An exposed beta strand offers a binder backbone hydrogen bonds, but almost any extended chain can supply those. To recognize one particular strand, the binder also has to suit the side chains around it. On this target, a YopX protein domain-containing protein from Bacteroidales, that meant pairing with an N-terminal strand while accommodating a nearby patch of aromatic rings mixed with charged groups.

The target sequence: MVDAQQLKVYDNLSDVMPNTDKELVKGQVVDVVNGYGCIVGPFEILGFCDPNEFGRCVYLDWDCYWFANKPIDIIVK

The starting nanobody: QVQLVESGGGLVQPGGSLRLSCVASGFTYDPNVRTVMGWFRQAPGKEREGLSRITLGPDVKTSYSDSVKGRFTISRDNAKNTVYLQMNSLKPEDTAVYYCAREDFNYKEGILTFYWGQGTQVTVSS

Here is the predicted structure of the unmutated complex.
Amino acid sequence: MVDAQQLKVYDNLSDVMPNTDKELVKGQVVDVVNGYGCIVGPFEILGFCDPNEFGRCVYLDWDCYWFANKPIDIIVK
Amino acid sequence: QVQLVESGGGLVQPGGSLRLSCVASGFTYDPNVRTVMGWFRQAPGKEREGLSRITLGPDVKTSYSDSVKGRFTISRDNAKNTVYLQMNSLKPEDTAVYYCAREDFNYKEGILTFYWGQGTQVTVSS
């Protein structure tokens, strides 16, 4: 038995958060604040999905797109 | 029909170990799809937390959350369609429902598909 969820991947943060003041795009190289408050990186943005209930919508090149991140945790270099 | 089946949960004392298994079935190869499998957990009243992931392609890559790095180890046996999580040095804070998860990214169509198992309870208690 498995639950499944399918999401469309977009190129720009504004595609999924049209009122955001943060400019993030696919291909951009960024750092991220992890759950312990440490800055880790660099990662390439691979795309964006509609935010989940916790606001996670940014996919990074962390070897196969697993852990979407909140835009607020993304650090532009 | 696709399935993810977890096993290996249970009750364990602090400092103990458990090994979780997740068997995937019904998934077929697609050259346009990149696949990652991994483990999440969720304790009551908390956000679901990603723990570890492993790629299924020929280039094996792994990652770990800081909360489990050094204590948990993810591995795979592609011949058995199985991913494992070895959990050592368990703490009461590790008590949660543990979910096997699979992410298929079709990069040609721009579609992510997440699959979740039903979960297995892990309880770390004296």
């Amino acid at each position: 038995m498995v639950d499944a969820q399918q999401l469309k991947v977009y190129d720009n943060l504004s595609d999924v958060m049209p009122n955001t003041d943060k400019e993030l795009v696919k291909g951009q190289v960024v750092d991220v604040v992890n759950g312990y408050g440490c800055i880790v990186g660099p990662f390439e943005i691979l795309g964006f999905c509609d935010p989940n209930e916790f606001g996670r919508c940014v996919y990074l090149d962390w070897d196969c797109y697993w852990f979407a991140n909140k835009p607020i945790d993304i650090i532009v270099k | 029909q696709v399935q993810l089946v977890e096993s290996g949960g249970g009750l364990v004392q602090p400092g103990g170990s458990l090994r979780l298994s997740c068997v995937a079935s019904g998934f077929t190869y697609d050259p346009n799809v990149r696949t990652v499998m991994g483990w999440f957990r969720q304790a009551p009243g908390k956000e679901r937390e990603g723990l570890s992931r492993i790629t299924l392609g020929p280039d094996v890559k792994t990652s770990y959350s800081d909360s489990v790095k050094g204590r948990f180890t993810i591995s795979r046996d592609n011949a058995k369609n199985t991913v494992y999580l070895q959990m050592n040095s368990l703490k009461p804070e590790d008590t949660a429902v543990y979910y096997c998860a699979r992410e298929d990214f079709n990069y040609k169509e721009g579609i992510l598909t997440f699959y979740w198992g039903q979960g297995t309870q892990v309880t770390v208690s004296s």

All structures and outcomes here came from a structure prediction model, so real binding may differ. Residues are numbered sequentially along each chain, without an antibody numbering scheme.

In the starting model, the nanobody's CDR3 ran alongside the target strand. Binder G110, L112, F114 and the adjoining framework residue W116 made backbone hydrogen bonds with target V9, L7, Q5 and D3, respectively. Binder R53, A101 and E103 met the aromatic loop carrying target W62, Y65 and W66, while framework E47 formed a salt bridge with target R56. This nanobody served as the first working design.

The first edits, R102L/G110I/F114Y, weakened predicted binding. All lay in CDR3, where R102 had only grazed target W66, G110 had paired with target V9, and F114 had rested against target L7 and Y59. The variant could not be placed on the target with confidence, so the effects of the lost charge, the added branching and the new hydroxyl remained unknown.

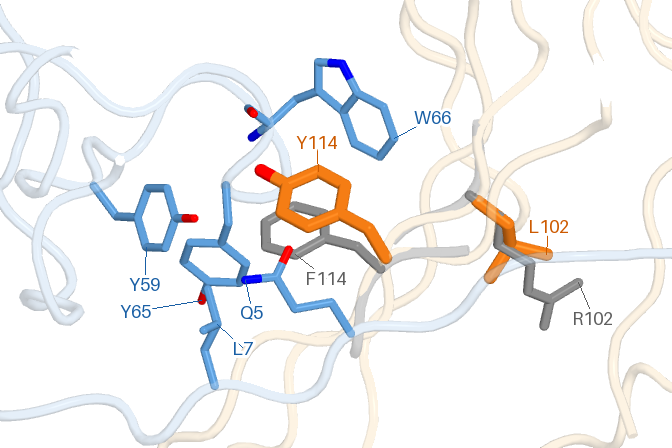
F114Y and R102L laid onto the earlier pose near target L7, Y59 and W66, with old side chains in gray, new ones in orange and target residues in blue. These views use one predicted model apiece and draw its polar contacts as dashes; the text follows the consensus of the predictions, so the two can differ.

With V36K/F105L/G110Y, predicted binding was also weaker than at the start. V36 in CDR1 had made no consistent contact, while F105 and G110 had both engaged target V9. No reliable pose emerged. Removing a ring at 105 and adding one at 110 may have disturbed that end of the strand pairing, though the new lysine could also have contributed.

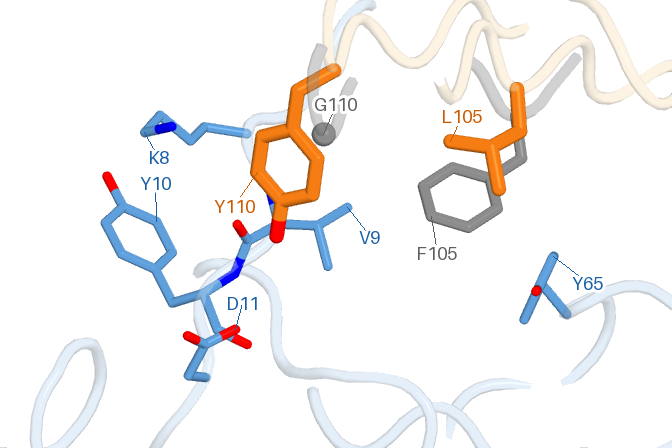
G110Y and F105L laid onto the earlier pose, beside target K8, V9, Y10, D11 and Y65.

F105Y/G110I/L112N gave weaker predicted binding too. Besides pairing with the strand, binder L112 had leaned on target Y59. Asparagine is similar in size to leucine but polar, and plausibly made a poorer partner for that ring. With an uncertain pose and two other edits near target V9, this was only an inference.

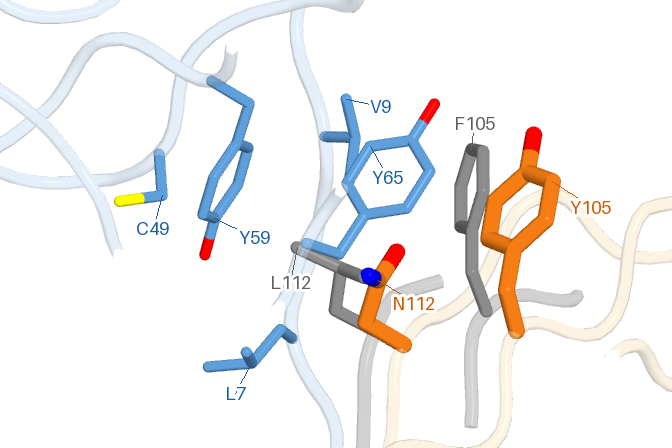
L112N and F105Y with target L7, V9, C49, Y59 and Y65.

The next design, T55Y/F114A, was predicted to bind more weakly. T55 in CDR2 had no regular partner, whereas alanine at 114 removed the ring that had covered target L7 and Y59. That may have left the side chain too short to reach them, but the model offered no dependable complex in which to check.

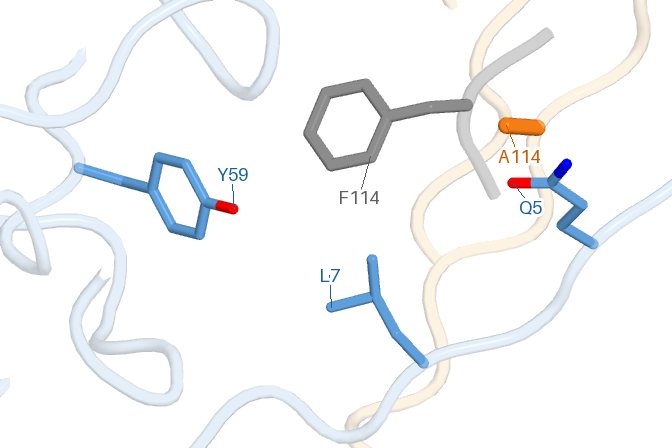
F114A beside target Q5, L7 and Y59.

Predicted binding fell with R53I/R102L/Y115V, again without a trustworthy pose. R53 in CDR2 had lain against target W62 and W66 and donated a hydrogen bond to the W62 backbone, which an isoleucine side chain cannot do. Binder Y115 had covered target V2 and A4, and valine offers less surface. Either loss could have mattered, as could the charge removed at 102.

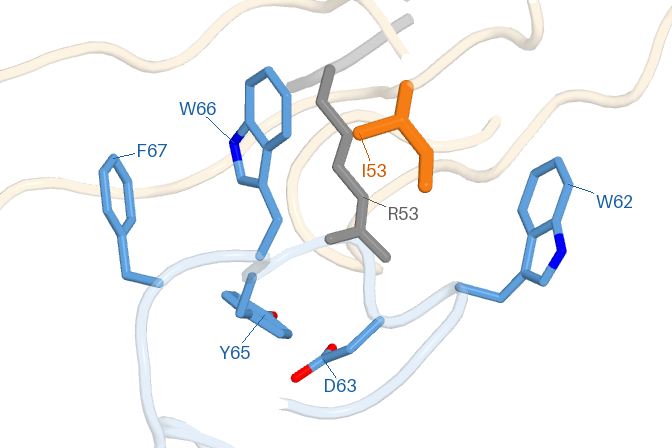
R53I at the target loop containing W62, D63, Y65, W66 and F67.

R34S/E103N/G110K strengthened predicted binding and became the working design. Where binder E103 had simply rested on target Y65, N103 hydrogen-bonded to its backbone and touched target W66. An amide can donate a hydrogen bond to a backbone carbonyl, which a charged carboxylate cannot. Binder K110 kept the pairing with target V9 and added a salt bridge to D11, although it also approached the target's positively charged K26.

Position 34 in CDR1 had no stable contact before or after. Elsewhere, binder R53 shifted its packing from target W62 to D63, F114 shifted from target L7 to W66, and L112 picked up target Y65. The gain could not be assigned to any one edit.

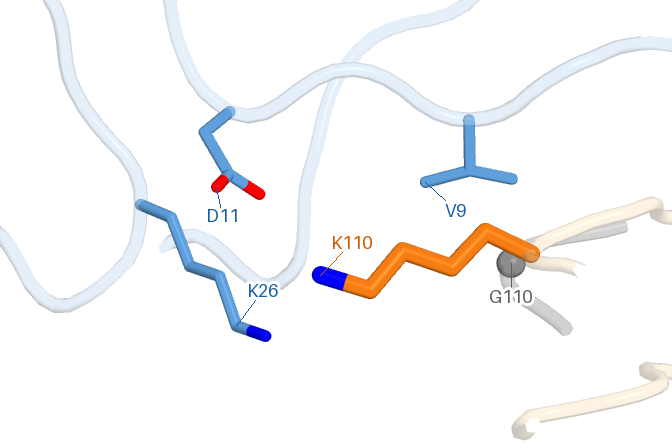
G110K with target V9, D11 and K26.

On this new background, R53Y/A101I/K110I made predicted binding weaker and left the pose unresolved. The edits removed the arginine that bonded to the backbone of target W62 and D63, along with the lysine that paired with target D11. They also enlarged binder A101, which already touched target W66 and may have had little room to grow.

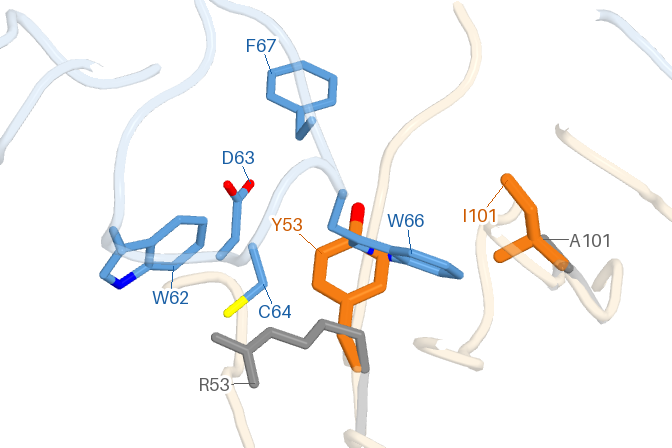
R53Y and A101I laid onto the earlier pose, near target W62, D63, C64, W66 and F67.

Shrinking two CDR3 side chains with F105S/L112V also weakened predicted binding. S105 still reached target Y65 but lost V9. V112 kept its backbone bond and its contact with target Y65, but no longer nestled against target L7 and Y59. Although binder F114 regained target L7, the binder's E47 salt bridge and N103 hydrogen bond disappeared. Intact strand pairing apparently could not make up for the thinner contacts around it.

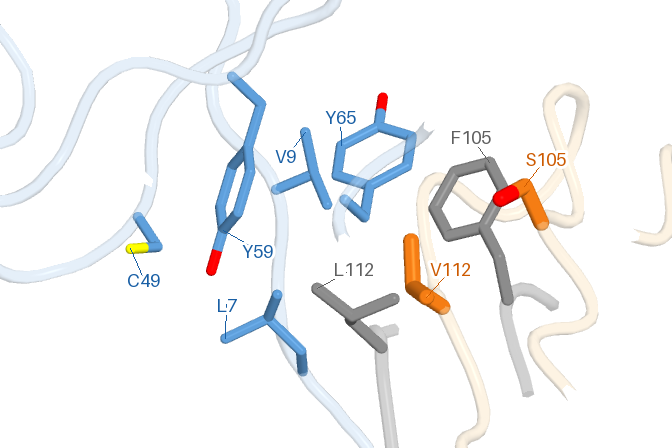
L112V and F105S among target L7, V9, Y59 and Y65.

A101I/K110W/Y115W led to weaker predicted binding. Each edit added bulk at an existing contact: 101 by target W66, 110 by target V9 and D11, and 115 by target V2 and A4. Crowding was a possible cause, but the variant's placement was too uncertain to show where.

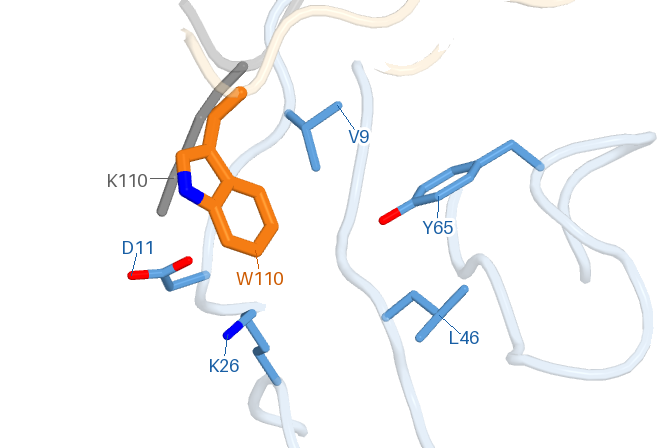
K110W with target V9, D11, K26, L46 and Y65.

Predicted binding grew stronger with L56I/D59G/F105Y, and all three edits were carried forward. The CDR2 positions 56 and 59 had no lasting target contact in either form, and Y105 lay against target V9 and Y65 just as phenylalanine had. The new contact was a hydrogen bond from the backbone of binder S52 to target W66, perhaps reflecting a small rearrangement of CDR2. F105Y had earlier appeared in a design predicted to be weaker, a reminder that a group's outcome says little about each member.

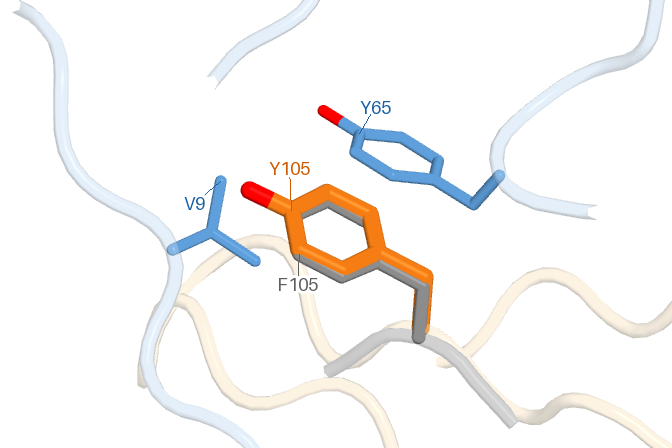
F105Y beside target V9 and Y65.

For I111M/Y115N, predicted binding was weaker. Methionine extended the contact at 111 from target Q6 to L7 and K8, and binder K61 gained a hydrogen bond to the backbone of target D61. However, N115 only brushed the stretch that tyrosine had covered. Binder V2 and L4 also came away from target V2, and binder E47 stopped packing against target R56. The tyrosine may have helped hold the target's N-terminus against the nanobody.

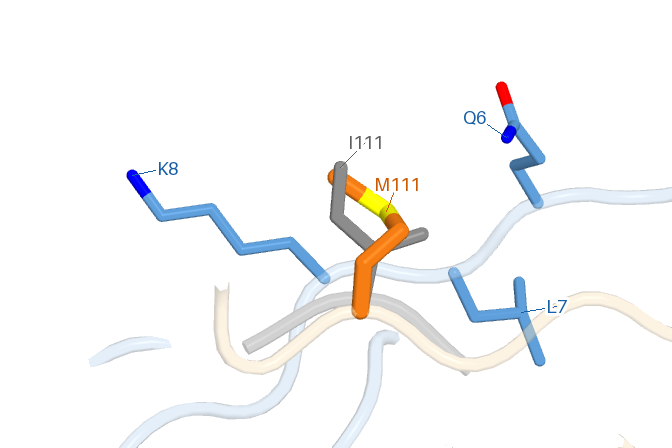
I111M alongside target Q6, L7 and K8.

The single edit K110Q left predicted binding about the same, and the working design kept its lysine. Glutamine preserved the backbone bond to target V9 while giving up both the attraction to target D11 and the repulsion from target K26. Those effects may have roughly canceled, or both may have been small. Either way, the salt bridge appeared dispensable.

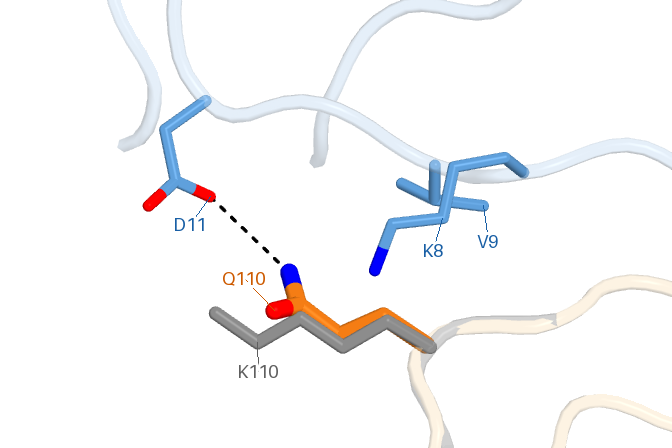
K110Q near target K8, V9 and D11.

L112F/F114M weakened predicted binding. Both residues kept their backbone bonds, F112 spread onto target L7, V9 and C49 in addition to Y59 and Y65, and M114 reached target W66. Meanwhile, binder E47 lost its packing against target R56, S52 its bond to target W66, and K110 its salt bridge. Fitting more hydrophobic surface here may have cost the rest of the interface its alignment.

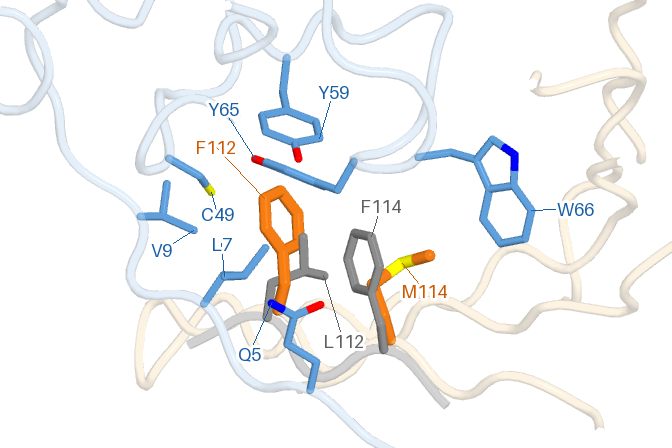
L112F and F114M with target L7, V9, C49, Y59, Y65 and W66.

With G38F/T113I, predicted binding became far weaker. G38 in CDR1 had scarcely met target W66, and phenylalanine placed a large ring against both it and target C64. In CDR3, I113 still touched target Q6 but lacked threonine's hydrogen bond to it. Binder V2, V36 and E47 lost contact with target V2, W66 and F54, respectively. The ring may have acted as a wedge, though its effect could not be separated from that of the missing hydroxyl.

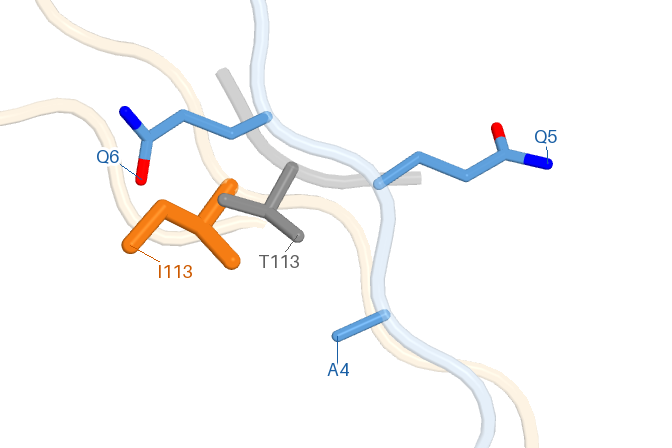
T113I beside target A4, Q5 and Q6.

F114K, on its own, produced stronger predicted binding and entered the working design. By this stage, phenylalanine's only consistent contact had been its backbone bond to target Q5. Lysine retained that and added a hydrogen bond to target Y59. Its long hydrocarbon stem and amino tip probably suited a surface that is greasy but also presents a tyrosine hydroxyl. The gain came even though the binder's S52 hydrogen bond and K110 salt bridge dropped out of this model.

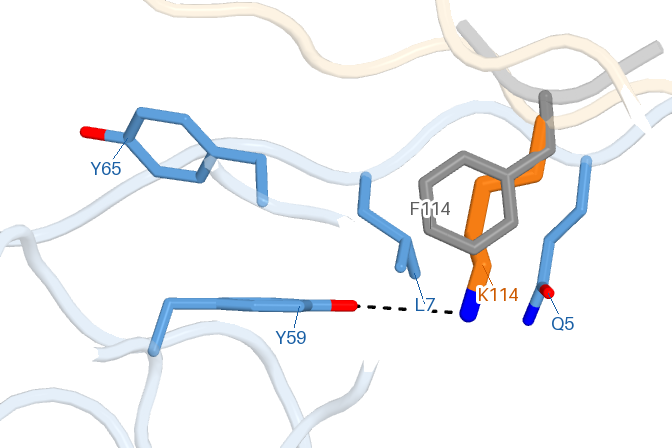
F114K with target Q5, L7, Y59 and Y65.

D30S/N106D strengthened predicted binding further and was kept. Neither position 30 in CDR1 nor 106 in CDR3 made a persistent contact before or after, so the contacts did not explain the improvement.

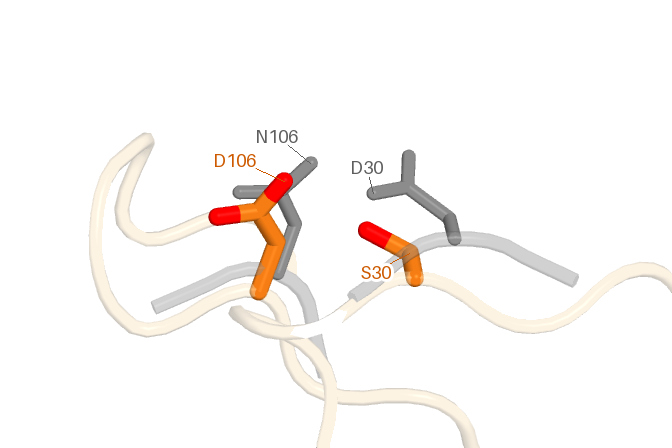
D30S and N106D, with no target residue close enough to be drawn.

That design was the best overall, carrying D30S/R34S/L56I/D59G/E103N/F105Y/N106D/G110K/F114K. Its predicted binding was far stronger than the starting nanobody's, and its interface was modelled with moderate confidence. Binder K114 lay against target L7 while bonding to Y59, and the salt bridge from binder K110 to target D11 was present again.

The final sequence: QVQLVESGGGLVQPGGSLRLSCVASGFTYSPNVSTVMGWFRQAPGKEREGLSRITIGPGVKTSYSDSVKGRFTISRDNAKNTVYLQMNSLKPEDTAVYYCARNDYDYKEKILTKYWGQGTQVTVSS

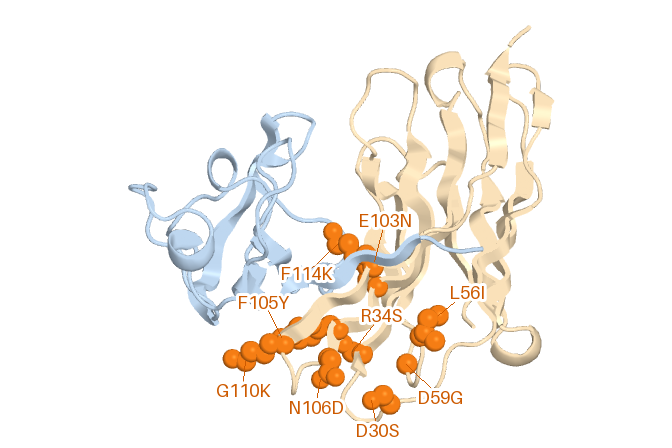
The whole final complex, with the target in pale blue, the binder in pale orange and side chains that differ from the start as orange spheres.

The predictions favored a binder that paired positions 110, 112, 114 and 116 with the target's N-terminal strand and matched each side chain to its surroundings. That meant a medium-sized leucine at 112 against target Y59 and Y65, threonine at 113 bonding to target Q6, and tyrosine at 115 over target V2 and A4. The clearest evidence came from single edits: lysine was preferred to phenylalanine at 114, and lysine or glutamine served about equally at 110.

Around the aromatic loop, the favored designs had binder R53 and N103 to hydrogen-bond with the target backbone, an aromatic ring at 105, and small residues at 38 and 101 beside target W66. Framework E47 and D66 added polar contacts with target R56 and N34. Although the evidence came from combined edits, the predictions argued against bulky hydrophobic residues at 38, 101 and 110, against replacing R53, L112, T113 or Y115, and against adding local packing at the expense of contacts elsewhere in the interface.